# Mutating a minibinder against bacterial tRNA-specific adenosine deaminase

The target is bacterial tRNA-specific adenosine deaminase.

Target sequence: MKVSDDLWYMQMALEEANRAYKLDEVPIGAVIVGPQGEVLAKECNFKEKNNDPCGHAEILAIKAAAQKIGDWRLINSTLYVTLEPCPMCLAAMVQARVKRVVFGAYDSKGGALSLNYNLYKDNRLNHAFKVTGGILHFECSKLLSTFFREKRGKYSYKQG

Starting binder sequence: DYIEEAIDRAGKAAYLVEENDYLSDKEKKEYRKAYLEMMKAILKFEEEPDNPEKVKEFKKQLKKAGKLAESKLAKAKRKERRRQ

The two are predicted to dock like this:
């Protein structure tokens, strides 16, 4: 796998993260790429607008990609996401049969790998995949820190 | 593979350096620069994978970034213990 390809697709995911930012959603974006390099889905975080506690970019991207190909199995696909996936999303990737996951910034508070919920390599499950972090780490991390810094000033008006 | 593992280690180190309370902004910026130079060297190698100077350069930059992260995190840990 070429690093230049991973950077290209992660940049697409970052564009989706910026779309979430403009929607006043946590700026996380995801892109799913098929085995021929085709983009199957581009989604961003969308929890607040729909009151959807599972409205993570990864979940929305998995659903959209499955609809596009007409199959719940995303065989030989790669999922790019700007933030370390949470345990829910990692489990969804197992269910979707994703081959490879690439993420940008690490998340010590909610990220599955950081919390030692390593479902991608649990041999008790019927699917495993490779996970690589750090692609566009600083860009992905800066967007998040900028978003939450701005929110600290706003939360006092909204009562949290 | 070898490059993917190096990027993953460097990205995790970037996170640990950026979140560390015992490192100055200057020290954090030094690591960020080394990480970005490493990424540039990897991309240049991918453009010319058969060029021995590109291979030598990316390996040099991988080693430099790794040593810098190790040094800064070790220094931060010593500062943390003294504050105990």
């Amino acid at each position: 796998m070429k690093v230049s390809d991973d950077l290209w697709y992660m940049q697409m995911a970052l564009e989706e993260a910026n779309r979430a930012y403009k929607l006043d959603e946590v700026p996380i974006g995801a892109v799913i790429v098929g085995p021929q390099g085709e983009v199957l889905a581009k989604e961003c975080n969308f929890k607040e607008k729909n009151n959807d506690p599972c409205g993570h970019a990864e979940i929305l991207a998995i659903k959209a990609a499955a609809q596009k190909i007409g199959d719940w199995r995303l065989i030989n696909s790669t999922l790019y996401v700007t933030l370390e996936p949470c345990p829910m999303c990692l489990a969804a990737m197992v269910q979707a049969r994703v081959k490879r996951v690439v993420f940008g910034a690490y998340d010590s508070k909610g990220g599955a790998l950081s919390l030692n919920y390593n479902l991608y390599k649990d041999n008790r499950l019927n699917h495993a995949f490779k996970v690589t972090g750090g692609i566009l780490h600083f860009e992905c991390s800066k967007l998040l820190s900028t978003f939450f810094r701005e929110k600290r000033g706003k939360y006092s008006y909204k009562q949290g | 593979d070898y490059i993917e593992e190096a990027i993953d280690r460097a990205g995790k180190a970037a996170y640990l350096v950026e979140e560390n309370d015992y490192l100055s902004d200057k020290e954090k910026k030094e690591y960020r620069k080394a990480y970005l130079e490493m990424m540039k060297a990897i991309l240049k190698f991918e453009e010319e994978p058969d060029n021995p100077e590109k291979v030598k350069e990316f390996k040099k930059q991988l080693k430099k970034a790794g040593k810098l992260a190790e040094s800064k995190l070790a220094k931060a840990k010593r500062k943390e213990r003294r504050r105990q």

All structures and mutation effects described here come from computational prediction, not from measurement.

## L43A

The starting design is the first reference, the best design so far against which a candidate is judged. Its L43, in helix 2, rests against target V3, S4 and L7. Shortening it to alanine is predicted to be harmful, so L43 stays.

The candidate cannot be placed reliably on the target, leaving its contacts unknown. Alanine is probably too small to cover this largely nonpolar patch.

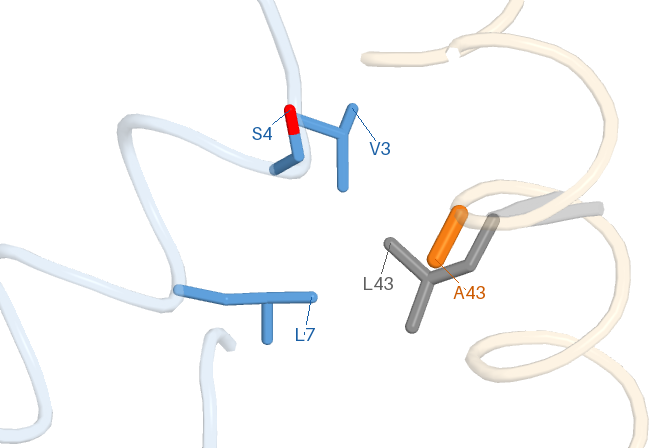
L43A with target V3, S4 and L7, showing the old side chain in gray, the new one in orange and target residues in blue. Only one of the repeated predictions is pictured each time, with dashes for its possible hydrogen bonds; only those that persist from model to model count as bonds in the text.

## E4R+R32K

Binder E4, in helix 1, forms salt bridges with target R100 and K130 but lies near the negative D6. Binder R32, in helix 2, leans on target F138. With both mutations, predicted affinity increases, and the candidate becomes the reference.

R4 pairs with target D6 and hydrogen-bonds to the backbone of M1 and K2, though it sits near the positive R100. K32 keeps the F138 contact. The new bonds at position 4 may explain the gain, but neither mutation is tested alone.

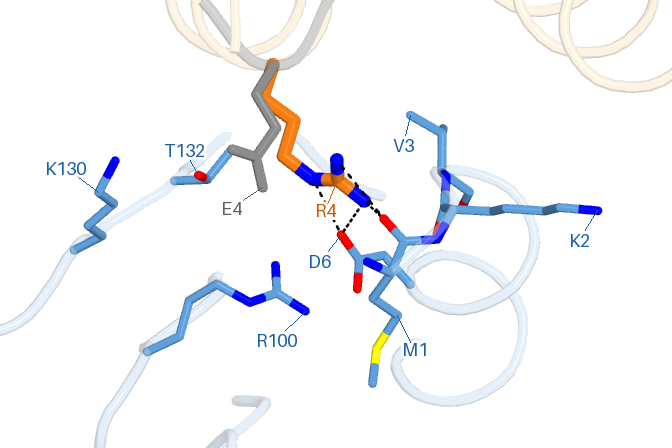
E4R with target M1, K2, D6, R100 and K130.

## K32I

The binder's new K32, which lies against target F138, becomes isoleucine. Predicted affinity decreases sharply, and lysine is kept.

I32 still touches F138, so the contacts do not explain the loss. The site may prefer a long, flexible, positive side chain, a description that fits both lysine and arginine.

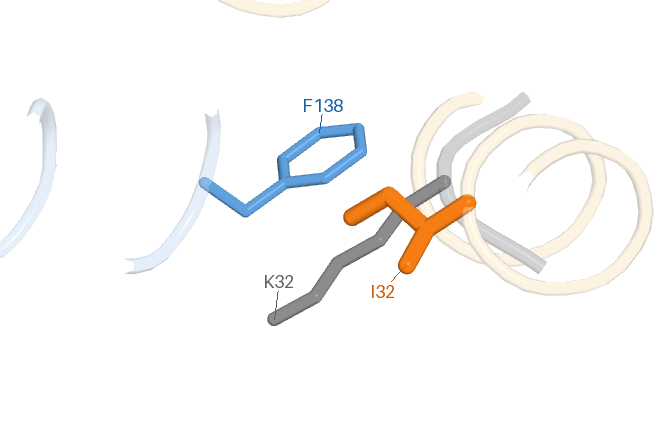
K32I beside target F138.

## K12A

In binder helix 1, K12 rests on target Y106. Alanine here is predicted to be harmful, and the reference stands.

A12 still reaches Y106, while binder M39 loses contact with target L7. A methyl group probably covers less of the aromatic ring than lysine's long chain does.

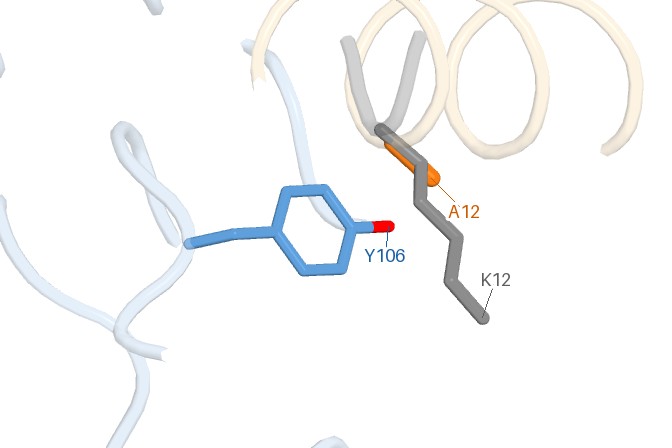
K12A beside target Y106.

## Y15Q

Binder Y15, in helix 1, contacts target Y106 and S108 and hydrogen-bonds to the latter. Glutamine is predicted to be helpful, making E4R+Y15Q+R32K the reference.

Q15 stays against Y106, and binder E19 now supplies a hydrogen bond to S108. The slimmer side chain may let this neighbor, one helical turn away, approach the target loop.

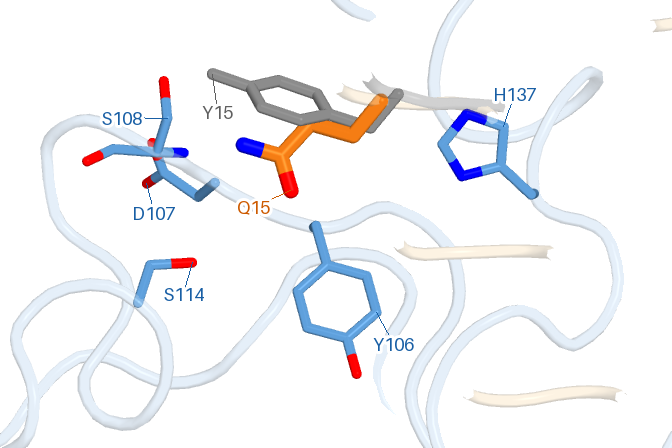
Y15Q with target Y106, D107 and S108.

## K12E+A14V

This candidate changes two helix 1 residues: K12, on target Y106, and A14, against target H137 and F138. The pair is predicted to be very harmful and is dropped.

Both new side chains keep those partners, and binder L36 gains contact with F138. However, binder R4 loses target T132, and binder I7 loses G134 and I135. The helix may have shifted, but this candidate cannot separate the effect of charge reversal from that of added bulk.

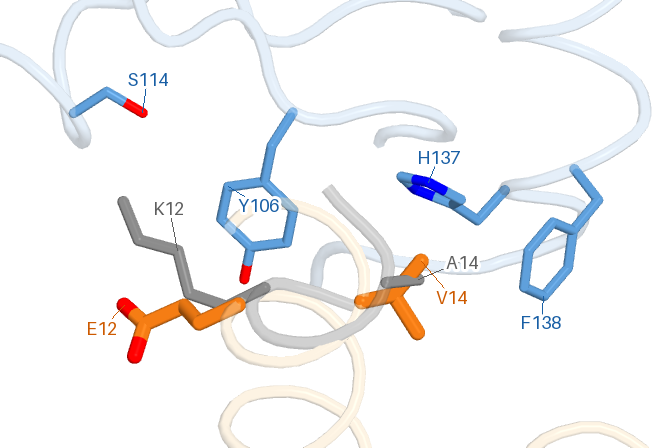
K12E+A14V with target Y106, H137 and F138.

## E18D

In the reference, helix 1 residue E18 hydrogen-bonds to target H137 and S141 and touches F138. The shorter aspartate is predicted to be harmless, but it offers no gain, so E18 remains.

D18 keeps only the H137 bond, suggesting that the other two contacts add little at this position.

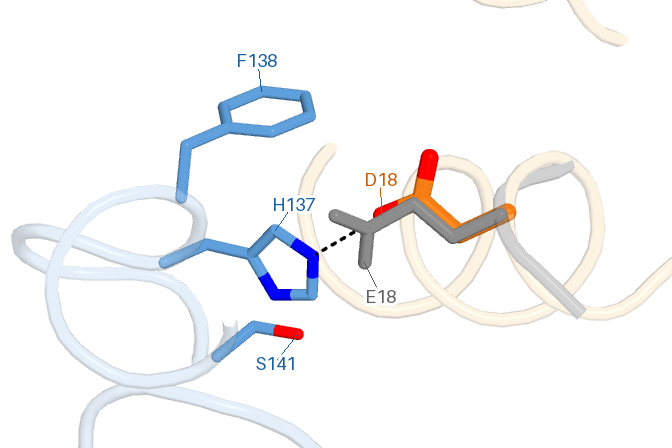
E18D with target H137, F138 and S141.

## E46F

Binder E46, in helix 2, lies against target K2 and V3. It hydrogen-bonds to the backbone of V3 and S4 and to the S4 side chain. With phenylalanine, predicted affinity decreases steeply, and the reference is unchanged.

F46 touches only V3. Binder I7 and I42 both lose V3, although R4 gains it. Glutamate probably caps the start of the target helix by accepting hydrogen bonds from exposed backbone NH groups, which a phenyl ring cannot do.

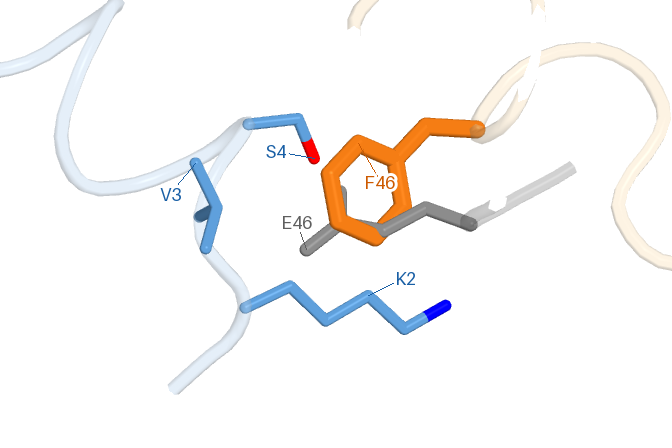
E46F with target K2, V3 and S4.

## D8L

Binder D8, in helix 1, hydrogen-bonds to target Y106 and the backbone of G133. Leucine is predicted to be strongly harmful, so D8 stays.

L8 nestles among target F103, Y106, T132 and G133, and its backbone bonds to Y106, but both side-chain hydrogen bonds are gone. Touching more residues apparently does not repay the loss of well-placed polar bonds.

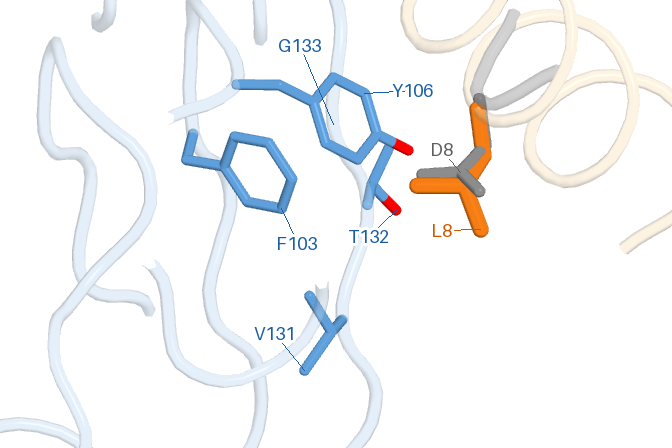
D8L with target F103, Y106, T132 and G133.

## E46S

Serine, small and polar, replaces binder E46, the hydrogen-bond partner of target V3 and S4. Predicted affinity decreases greatly, and the candidate is set aside.

S46 only grazes S4. Binder I3 and R4 gain contact with V3, while I7 loses it. Serine can form hydrogen bonds but seems too short to make them here.

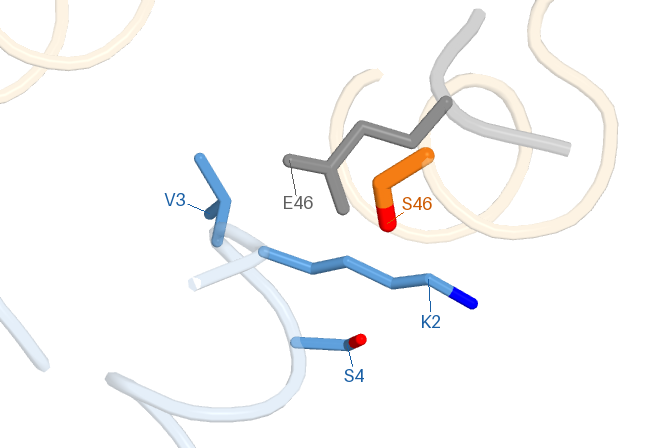
E46S with target K2, V3 and S4.

## E46N

Asparagine puts a neutral amide in place of the E46 carboxylate that bonds to target V3 and S4. The mutation is predicted to be very harmful and is not kept.

N46 makes only faint contact with those residues, and binder I7 and I42 lose V3. Polarity alone appears insufficient without glutamate's reach or charge.

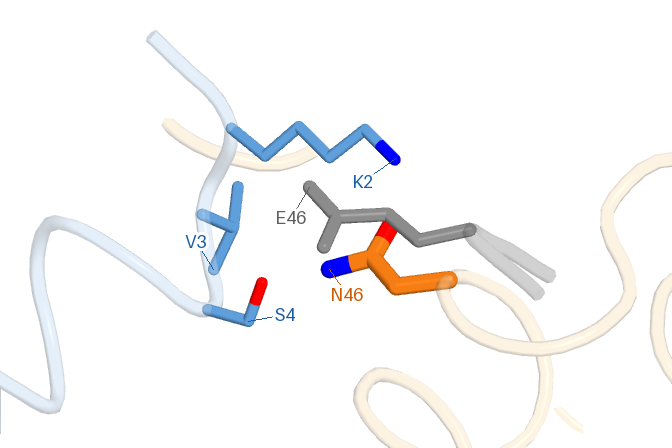
E46N with target K2, V3 and S4.

## E46L

Leucine is similar in size to binder E46 but presents a nonpolar surface to its partners, target K2, V3 and S4. Predicted affinity decreases sharply, so glutamate stays.

L46 merely brushes V3 and S4, and helix 1 contacts rearrange, with I7 losing target V3 and G134. All four replacements lose the glutamate's hydrogen bonds, which is the likely shared cause.

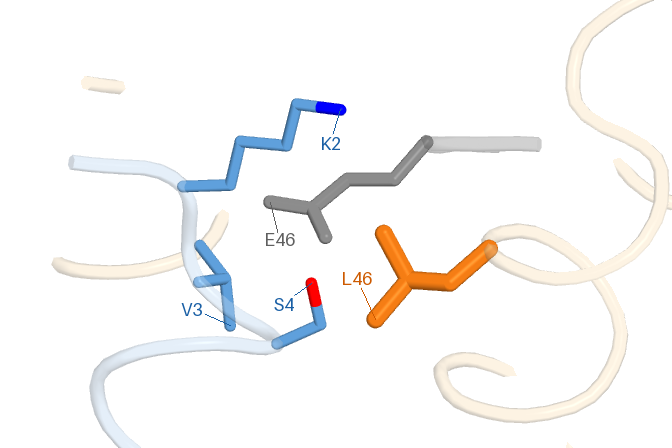
E46L with target K2, V3 and S4.

## A14V

Binder A14, tucked against target H137 and F138, now becomes valine with K12 intact. This is predicted to be highly harmful, and alanine is retained.

V14 keeps both partners, but binder I7, E18 and M39 lose target G134, F138 and L7, respectively, while binder D8 and L36 gain contacts. The branched side chain probably wedges the surfaces out of alignment. A14V could therefore account for the K12E+A14V result, leaving the effect of K12E unknown.

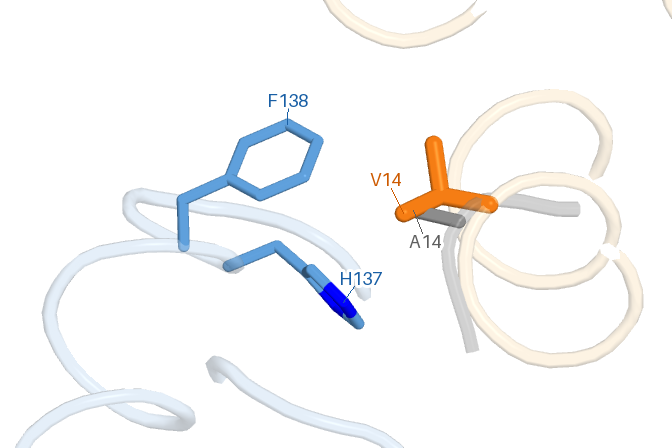
A14V with target H137 and F138.

## E18Q

Glutamine removes the charge of binder E18, which bonds to target H137 and S141 and touches F138. Predicted affinity is essentially unchanged, and the reference stands.

Q18 preserves all three contacts. Together with E18D, this suggests that neither the charge nor the full length is essential.

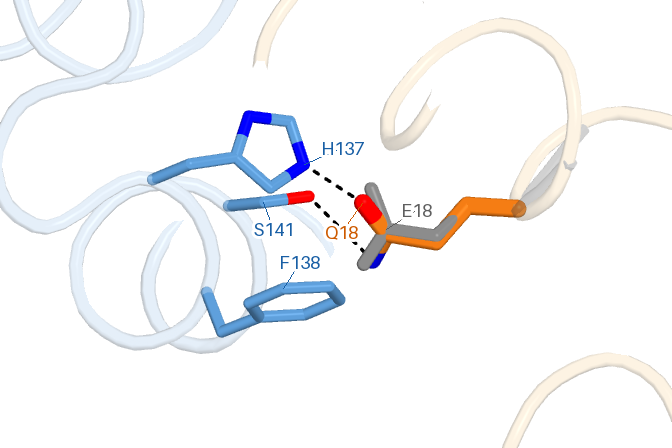
E18Q with target H137, F138 and S141.

## D8E

Binder D8, bonded to target Y106 and G133, grows by one methylene while keeping its charge. Predicted affinity decreases, so aspartate remains.

E8 rests on target T132 and G133 and bonds to Y106 only through its backbone. Binder R4 also loses its K2 bond and T132 contact. As with leucine, the side-chain hydrogen bonds disappear, suggesting that they depend on aspartate's geometry.

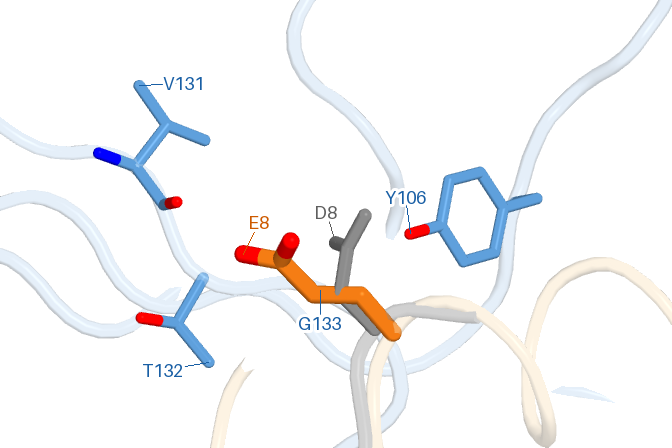
D8E with target Y106, T132 and G133.

## E4R+Y15Q+R32K

The best design overall carries these three mutations, and its predicted affinity is far higher than that of the starting binder.

Final sequence: DYIREAIDRAGKAAQLVEENDYLSDKEKKEYKKAYLEMMKAILKFEEEPDNPEKVKEFKKQLKKAGKLAESKLAKAKRKERRRQ

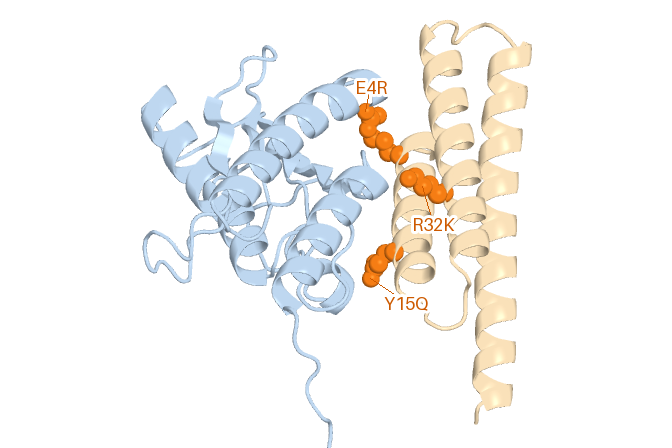
The final complex, with the target in pale blue, the binder in pale orange and the E4R+Y15Q+R32K side chains as orange spheres.

## What this target wants from a binder

The predictions favor two precise polar anchors: binder E46 at target V3 and S4, and binder D8 at target Y106 and G133. Every replacement tried at either position lowers predicted affinity. The target's V3 and L7 patch appears to need a sizable nonpolar residue such as binder L43. Binder I7, M39 and I42 also cover this patch, though they are untested.

Around target H137 and F138, the predictions favor a small alanine at binder position 14 and lysine over isoleucine at 32, while 18 accepts glutamate, aspartate or glutamine. Against target Y106, they favor lysine over alanine at 12 and glutamine over tyrosine at 15. Arginine at 4, facing target D6, is supported only in combination with K32.

The predictions argue against adding bulk at 14, trimming 12 or 43 to alanine, and trading the hydrogen bonds at 8 and 46 for nonpolar contact.